Target, a phage tail protein from Snodgrassella: MDIFNRDWIPDRDMGVEDSSDAVKVIQFGGGVVQLIPLRAGSPLKVYSLAFTRKPATIKAIEDFLNQHTGKRFLWEPPLENRQIIVIHSDKSIKKTGFEDVLSVKFTEVAI

Starting design, a 73-residue minibinder: PSEAELRDFAEVLIEGVRRLGIDPRSVLSPEAFRRAAREVRRAAGLPPQSARLRDPEFVRRAVEIMREILAAQ

Co-folded model of the target and the binder:
């Protein structure tokens, strides 16, 4: 399993949310709903990231992410002192003629 | 900020000021560095101010790395 380069530190305004997959909804007839937690323990996290770097660095990040579309990779979220397994989605790149900006979502997965 | 972030910024600024006809060696003081960065950002259609340019530690460290890069050329 490949590791997202530790030198690719996201911008400080990283968004962190609990995964919407924390609970499974079971719908019965007559409008009855049951909620089942999908994990014991801490919920998995979703990270909204932006990288503001020189164009060559953004290209390197883009190339890594493109090689891992639909694949798991390891990542160290800043300041959490842990390595987690993630998949990526919602990648976009803004080219500015100075620094480029890559926006992406990393979703933590269990295995 | 990490050294990799600072080096990336310094490299982009060196290229940016050269495109504007400015010698990168002439912008190695914190004030000259800030003015040059605002001009390069304006030329790229970006807001000239940023939180990073207001941070004196960011500017000091970026100037040091810029000096290092230029000395190696």
């Amino acid at each position: 399993m490949d590791i997202f380069n530790r030198d690719w530190i996201p911008d400080r305004d990283m968004g962190v949310e609990d995964s919407s997959d924390a609970v499974k909804v079971i719908q019965f007839g007559g409008g009855v709903v049951q909620l089942i937690p999908l994990r014991a323990g801490s919920p998995l996290k979703v990270y909204s990231l932006a990288f503001t770097r020189k164009p060559a660095t953004i290209k390197a990040i883009e190339d890594f992410l493109n090689q891992h579309t639909g694949k798991r990779f390891l990542w160290e979220p800043p300041l959490e002192n842990r390595q987690i397994i993630v998949i990526h989605s919602d990648k976009s790149i803004k080219k500015t003629g100075f620094e480029d900006v890559l926006s992406v979502k990393f979703t933590e997965v269990a295995i | 900020p990490s050294e990799a972030e600072l080096r990336d910024f310094a490299e982009v600024l060196i290229e940016g000021v050269r495109r504007l006809g400015i010698d990168p060696r002439s912008v190695l003081s914190p004030e000259a560095f800030r003015r040059a960065a605002r001009e390069v950002r304006r030329a790229a259609g970006l807001p000239p101010q940023s939180a990073r340019l207001r941070d004196p530690e960011f500017v000091r460290r970026a100037v040091e790395i810029m000096r290092e890069i230029l000395a190696a050329q």

The site consisted mostly of target loops and strands, with basic Arg53 and Lys54 in one stretch and Thr96, Phe98 and Glu99 in another. From the binder's first helix, Asp8 and Glu11 formed salt bridges to the basic stretch, while Phe9 and Val12 lay against target Phe98 and Glu99. Binder Val40 and Arg41, in the second helix, and Leu46, in the following loop, also met the Phe98 ring, and binder Arg52 paired with target Glu99.

All structures and binding outcomes described here came from computation, and none was measured.

The first design carried p.Glu11Tyr, and predicted binding was greatly reduced relative to the start. Binder Glu11 had formed a salt bridge with target Lys54, whereas the tyrosine variant could not be placed on the target with confidence. Losing the negative charge opposite the lysine was a plausible cause.

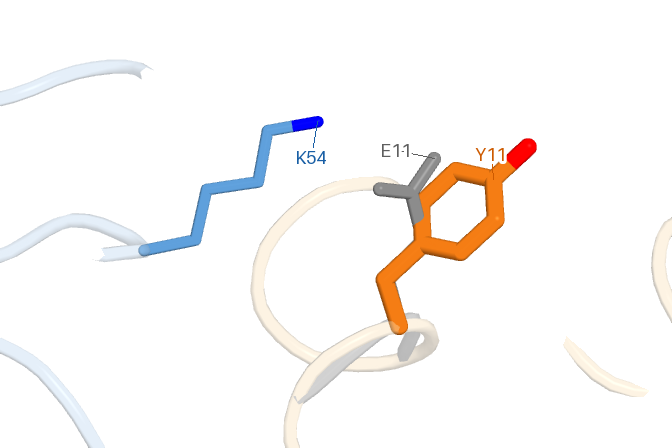
The p.Glu11Tyr variant laid onto the earlier pose near target Lys54, with the old side chain in gray, the new one in orange and the target in blue. Throughout, dashed lines are the polar contacts of just the one model drawn; a bond that most other predictions lack is treated as absent in the text.

With p.Val40Leu, predicted binding was improved. Both side chains rested on target Phe98 from the second helix, but the longer leucine may have fitted the ring more closely. Elsewhere, binder Glu5 reached target Ile9, the backbone of binder Gly45 hydrogen-bonded to target Lys94, and binder Arg52 paired with target Asp11, although binder Val12 left target Glu99. This became the best design so far.

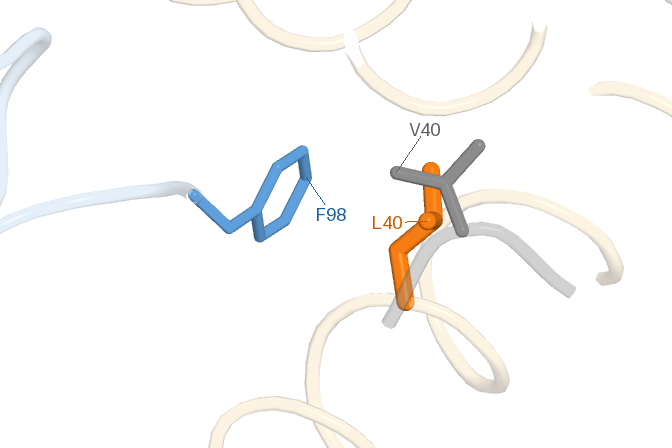
Close-up of p.Val40Leu with target Phe98.

Adding p.Leu13Met greatly improved predicted binding. Leu13, in the binder's first helix, had only grazed target Phe98, while methionine settled against it. The longer, unbranched side chain probably closed a gap, and its sulfur was chemically well suited to an aromatic neighbor. The change was carried forward alongside Leu40.

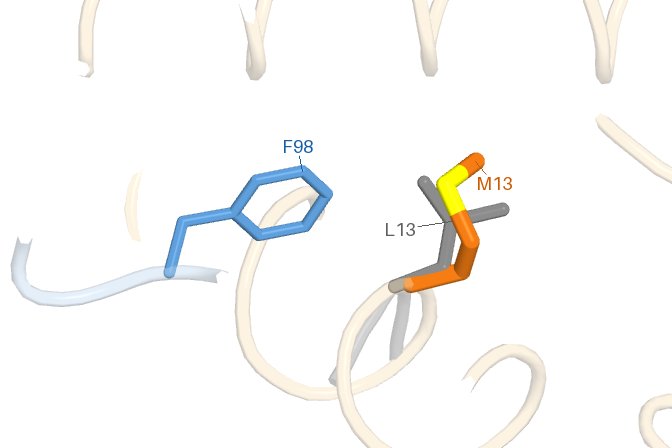
The p.Leu13Met change beside target Phe98.

Predicted binding was sharply reduced by p.Arg41Lys. In the best design so far, binder Arg41 both lay on target Phe98 and formed a salt bridge with target Glu99; lysine kept only the ring contact. Binder Arg52 switched to Glu99, giving up target Asp11 and the backbone of target Thr52, while binder Phe9 gained contact with Phe98. Positive charge alone seemed unable to replace arginine's reach and broad guanidinium group.

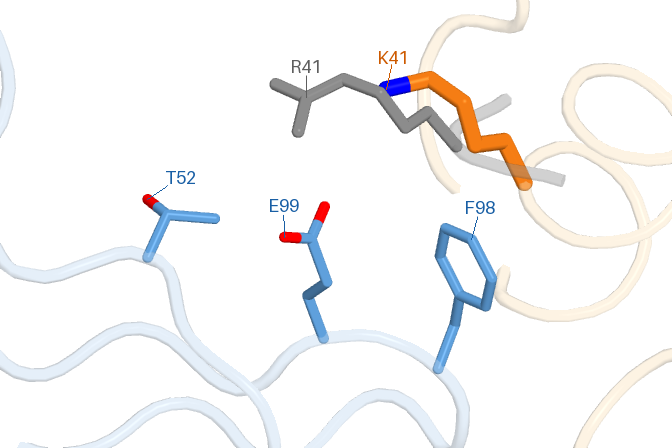
View of p.Arg41Lys with target Thr52, Phe98 and Glu99.

The next design introduced p.Leu6Val, which improved predicted binding. Neither residue at this first-helix position made a lasting contact with the target, but nearby binder Phe9 gained packing against target Phe98. The effect was presumably indirect, perhaps a small adjustment in how the helix sat. Val6 joined Met13 and Leu40 in the best design so far.

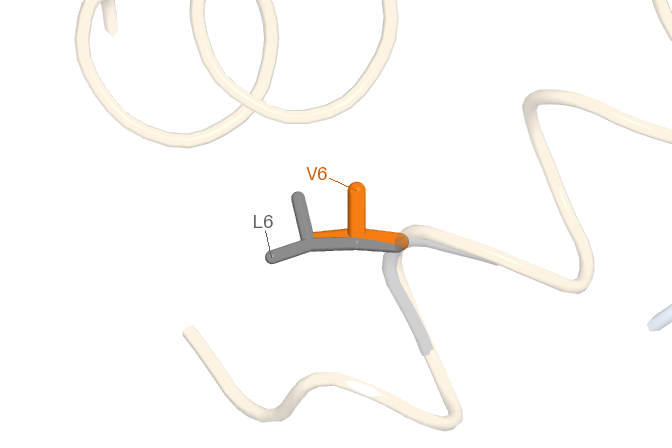
Close-up of p.Leu6Val, with no target residue near enough to be drawn.

After p.Ala4Leu, predicted binding was much reduced. Binder Ala4 had touched target Asp7 and hydrogen-bonded through its backbone to target Arg53. Leucine retained the Asp7 contact but lost the hydrogen bond, and binder Glu5 came to lie against Arg53. The extra bulk may have kept the start of the helix from approaching closely.

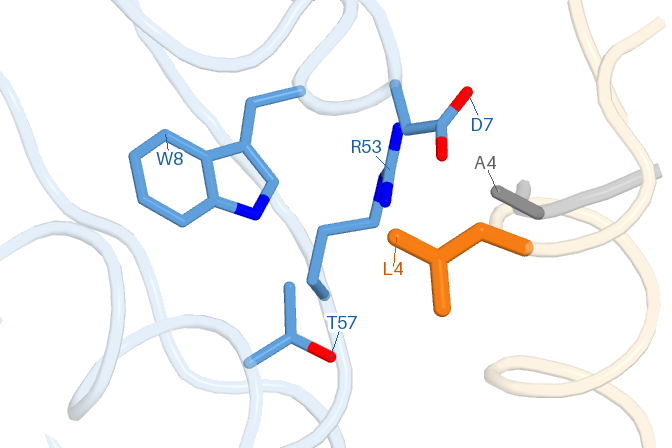
The p.Ala4Leu change among target Asp7, Trp8, Arg53 and Thr57.

Shortening the neighboring side chain with p.Glu5Asp greatly reduced predicted binding. Aspartate preserved the contact with target Ile9 and even added a salt bridge to target Arg53. However, binder Ala4 lost its backbone bond to Arg53, and binder Asp8 exchanged its salt bridges to target Arg53 and Lys54 for packing and a backbone hydrogen bond. The new charge pair apparently came at the expense of a more valuable network.

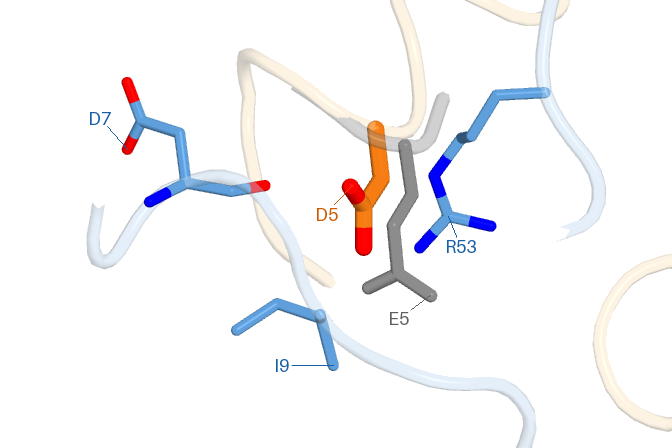
View of p.Glu5Asp with target Asp7, Ile9 and Arg53.

For p.Phe9Tyr, predicted binding was reduced. Binder Phe9 had leaned on target Phe98 and Glu99; tyrosine stayed against Glu99 and hydrogen-bonded to it, but no longer met Phe98. The new bond seemingly did not repay the cost of fitting a longer, more polar side chain here.

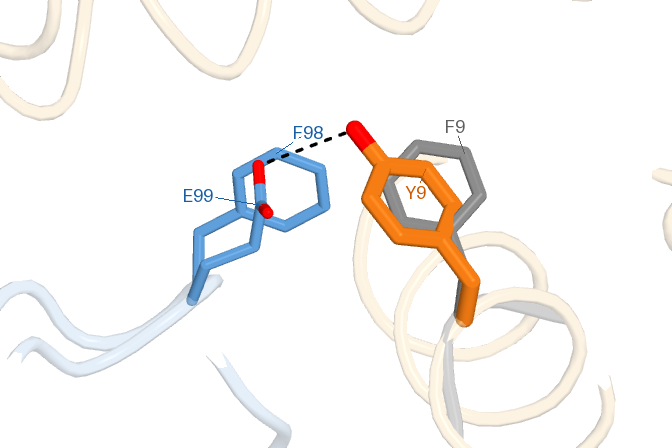
Close-up of p.Phe9Tyr with target Phe98 and Glu99.

The design with p.Ala44Ile showed a large reduction in predicted binding. Ala44, at the end of the binder's second helix, had sat against target Thr96. No reliable arrangement of the complex emerged with isoleucine, so crowding by the branched side chain remained only a likely explanation.

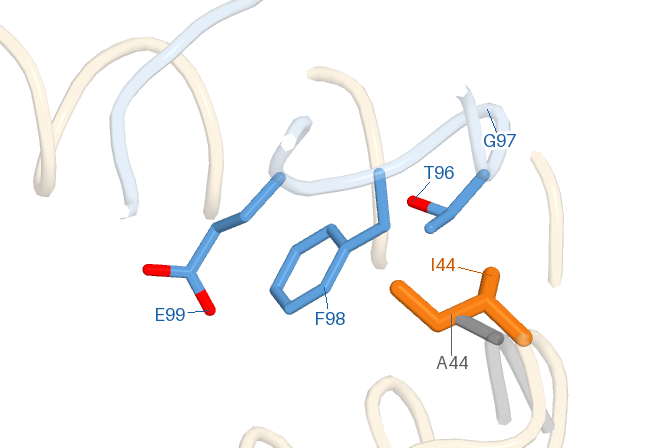
The p.Ala44Ile variant laid onto the earlier pose, with target Thr96, Gly97, Phe98 and Glu99.

Under p.Leu40Asn, predicted binding was strongly reduced. Asparagine still touched target Phe98, but its polar amide was probably a poor substitute for leucine's hydrocarbon surface. Contacts also shifted farther away: binder Glu5 and Arg52 both let go of target Ile9, and binder Ala51 left target Arg12. Together with the valine result, this suggested that both reach and nonpolar character mattered at position 40.

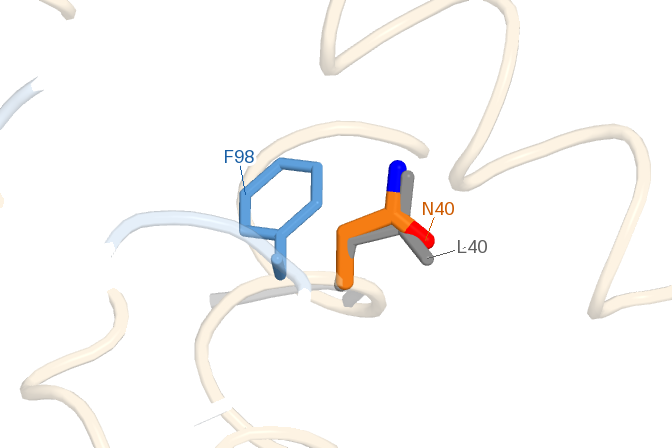
The p.Leu40Asn change beside target Phe98.

In the binder's loop, p.Leu46Thr reduced predicted binding by a wide margin. Leu46 had rested on target Thr96, whereas threonine only brushed that residue and target Lys94. The shorter, more polar side chain presumably left this patch poorly covered.

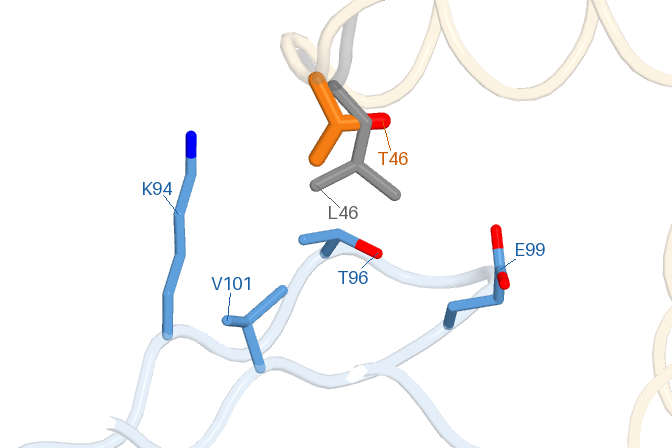
View of p.Leu46Thr with target Lys94, Thr96, Glu99 and Val101.

Predicted binding was greatly reduced with p.Phe9Trp. Where phenylalanine had fitted against target Phe98 and Glu99, tryptophan yielded no trustworthy placement of the binder. Its contacts therefore could not be compared, though the indole may have been too large for the space.

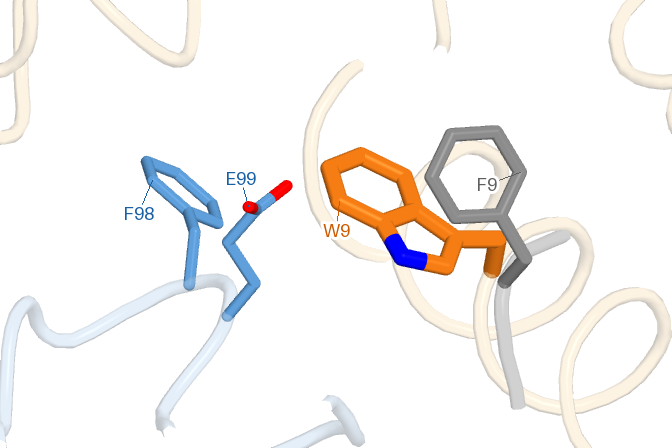
Close-up of p.Phe9Trp with target Phe98 and Glu99.

A design bearing p.Arg41Gln had much reduced predicted binding. Neutral glutamine stayed on target Phe98 but could not form the salt bridge to target Glu99. Binder Arg52 again moved from target Asp11 to Glu99, this time losing the backbone of target Ile9, and binder Ala51 parted from target Arg12. The resemblance to the lysine variant suggested that Arg41, by engaging Glu99, helped leave Arg52 free for its other partners.

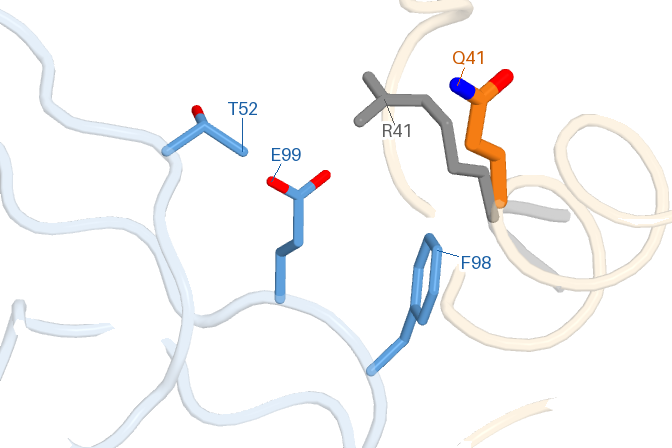
The p.Arg41Gln change with target Thr52, Phe98 and Glu99.

The change p.Glu11Asp left predicted binding essentially unchanged. Aspartate maintained the salt bridge to target Lys54, implying that charge counted for more than length at this position. The best design so far kept Glu11.

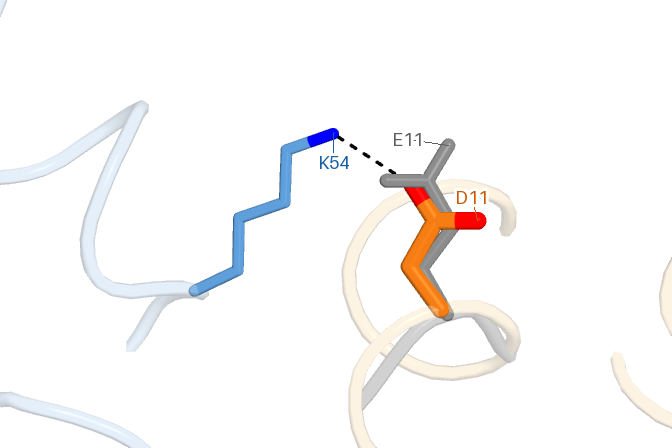
View of p.Glu11Asp with target Lys54.

At the same position, p.Glu11Phe sharply reduced predicted binding. The salt bridge gave way to a glancing contact with target Lys54, and binder Arg52 lost its hydrogen bond to the backbone of target Ile9. As with tyrosine, an aromatic ring appeared to be no replacement for a carboxylate facing this lysine.

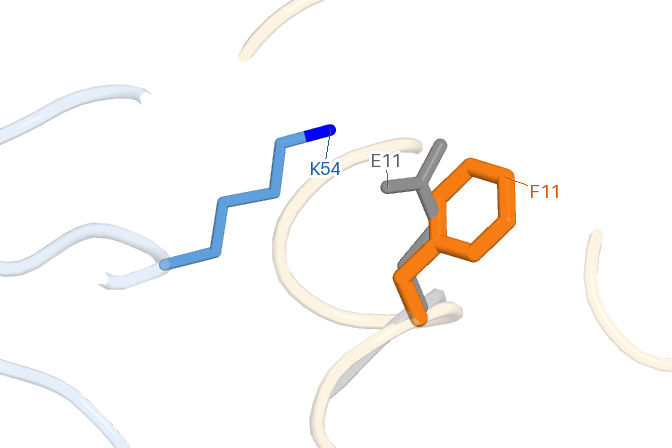
Close-up of p.Glu11Phe with target Lys54.

With p.Phe9Met, predicted binding was about unchanged. Methionine made only marginal contact with target Phe98 and Glu99, and binder Val12 shifted from target Lys54 to Glu99. The contacts did not readily explain why looser packing was tolerated; avoiding extra bulk or polarity may have mattered more than having a ring. Binder Phe9 was retained.

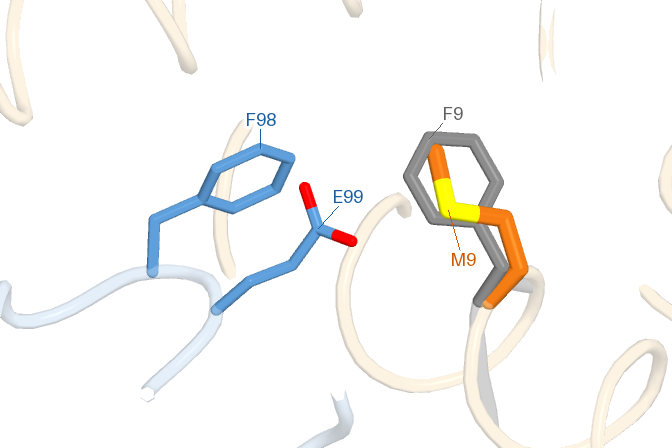
The p.Phe9Met change beside target Phe98 and Glu99.

The best design overall carried p.Leu6Val/p.Leu13Met/p.Val40Leu. Its predicted binding was greatly improved over the start, and its interface was modelled with confidence.

Final sequence: PSEAEVRDFAEVMIEGVRRLGIDPRSVLSPEAFRRAARELRRAAGLPPQSARLRDPEFVRRAVEIMREILAAQ

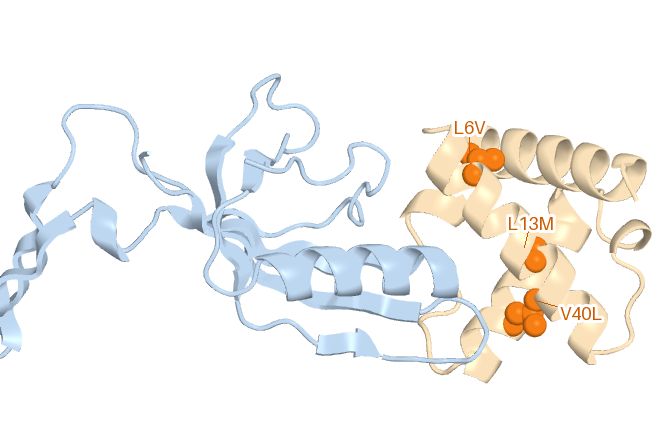
The whole final complex, with the target in pale blue, the binder in pale orange and the side chains of p.Leu6Val/p.Leu13Met/p.Val40Leu as orange spheres.

Taken together, the predictions favored a binder that surrounded target Phe98 with nonpolar side chains long enough to reach it, notably Met13 and Leu40, accompanied by Val12. Binder position 9 accepted phenylalanine or methionine, and valine was preferred to leucine at position 6, away from direct contact. Against target Thr96, the preferred binder residues were a small Ala44 and a larger, hydrophobic Leu46.

Around that core, the predictions favored specific charge pairs: binder Asp8 with target Arg53 and Lys54, either acidic residue at binder position 11 with Lys54, and binder Arg41 with target Glu99, leaving binder Arg52 to pair with target Asp11. Binder Ala4 and Glu5 suited the network around target Arg53. On the binder, the predictions disfavored added bulk at positions 4, 9 and 44, polar replacements at 40 and 46, aromatic rings at 11, glutamine at 41, and even the charge-preserving changes to aspartate at 5 and lysine at 41.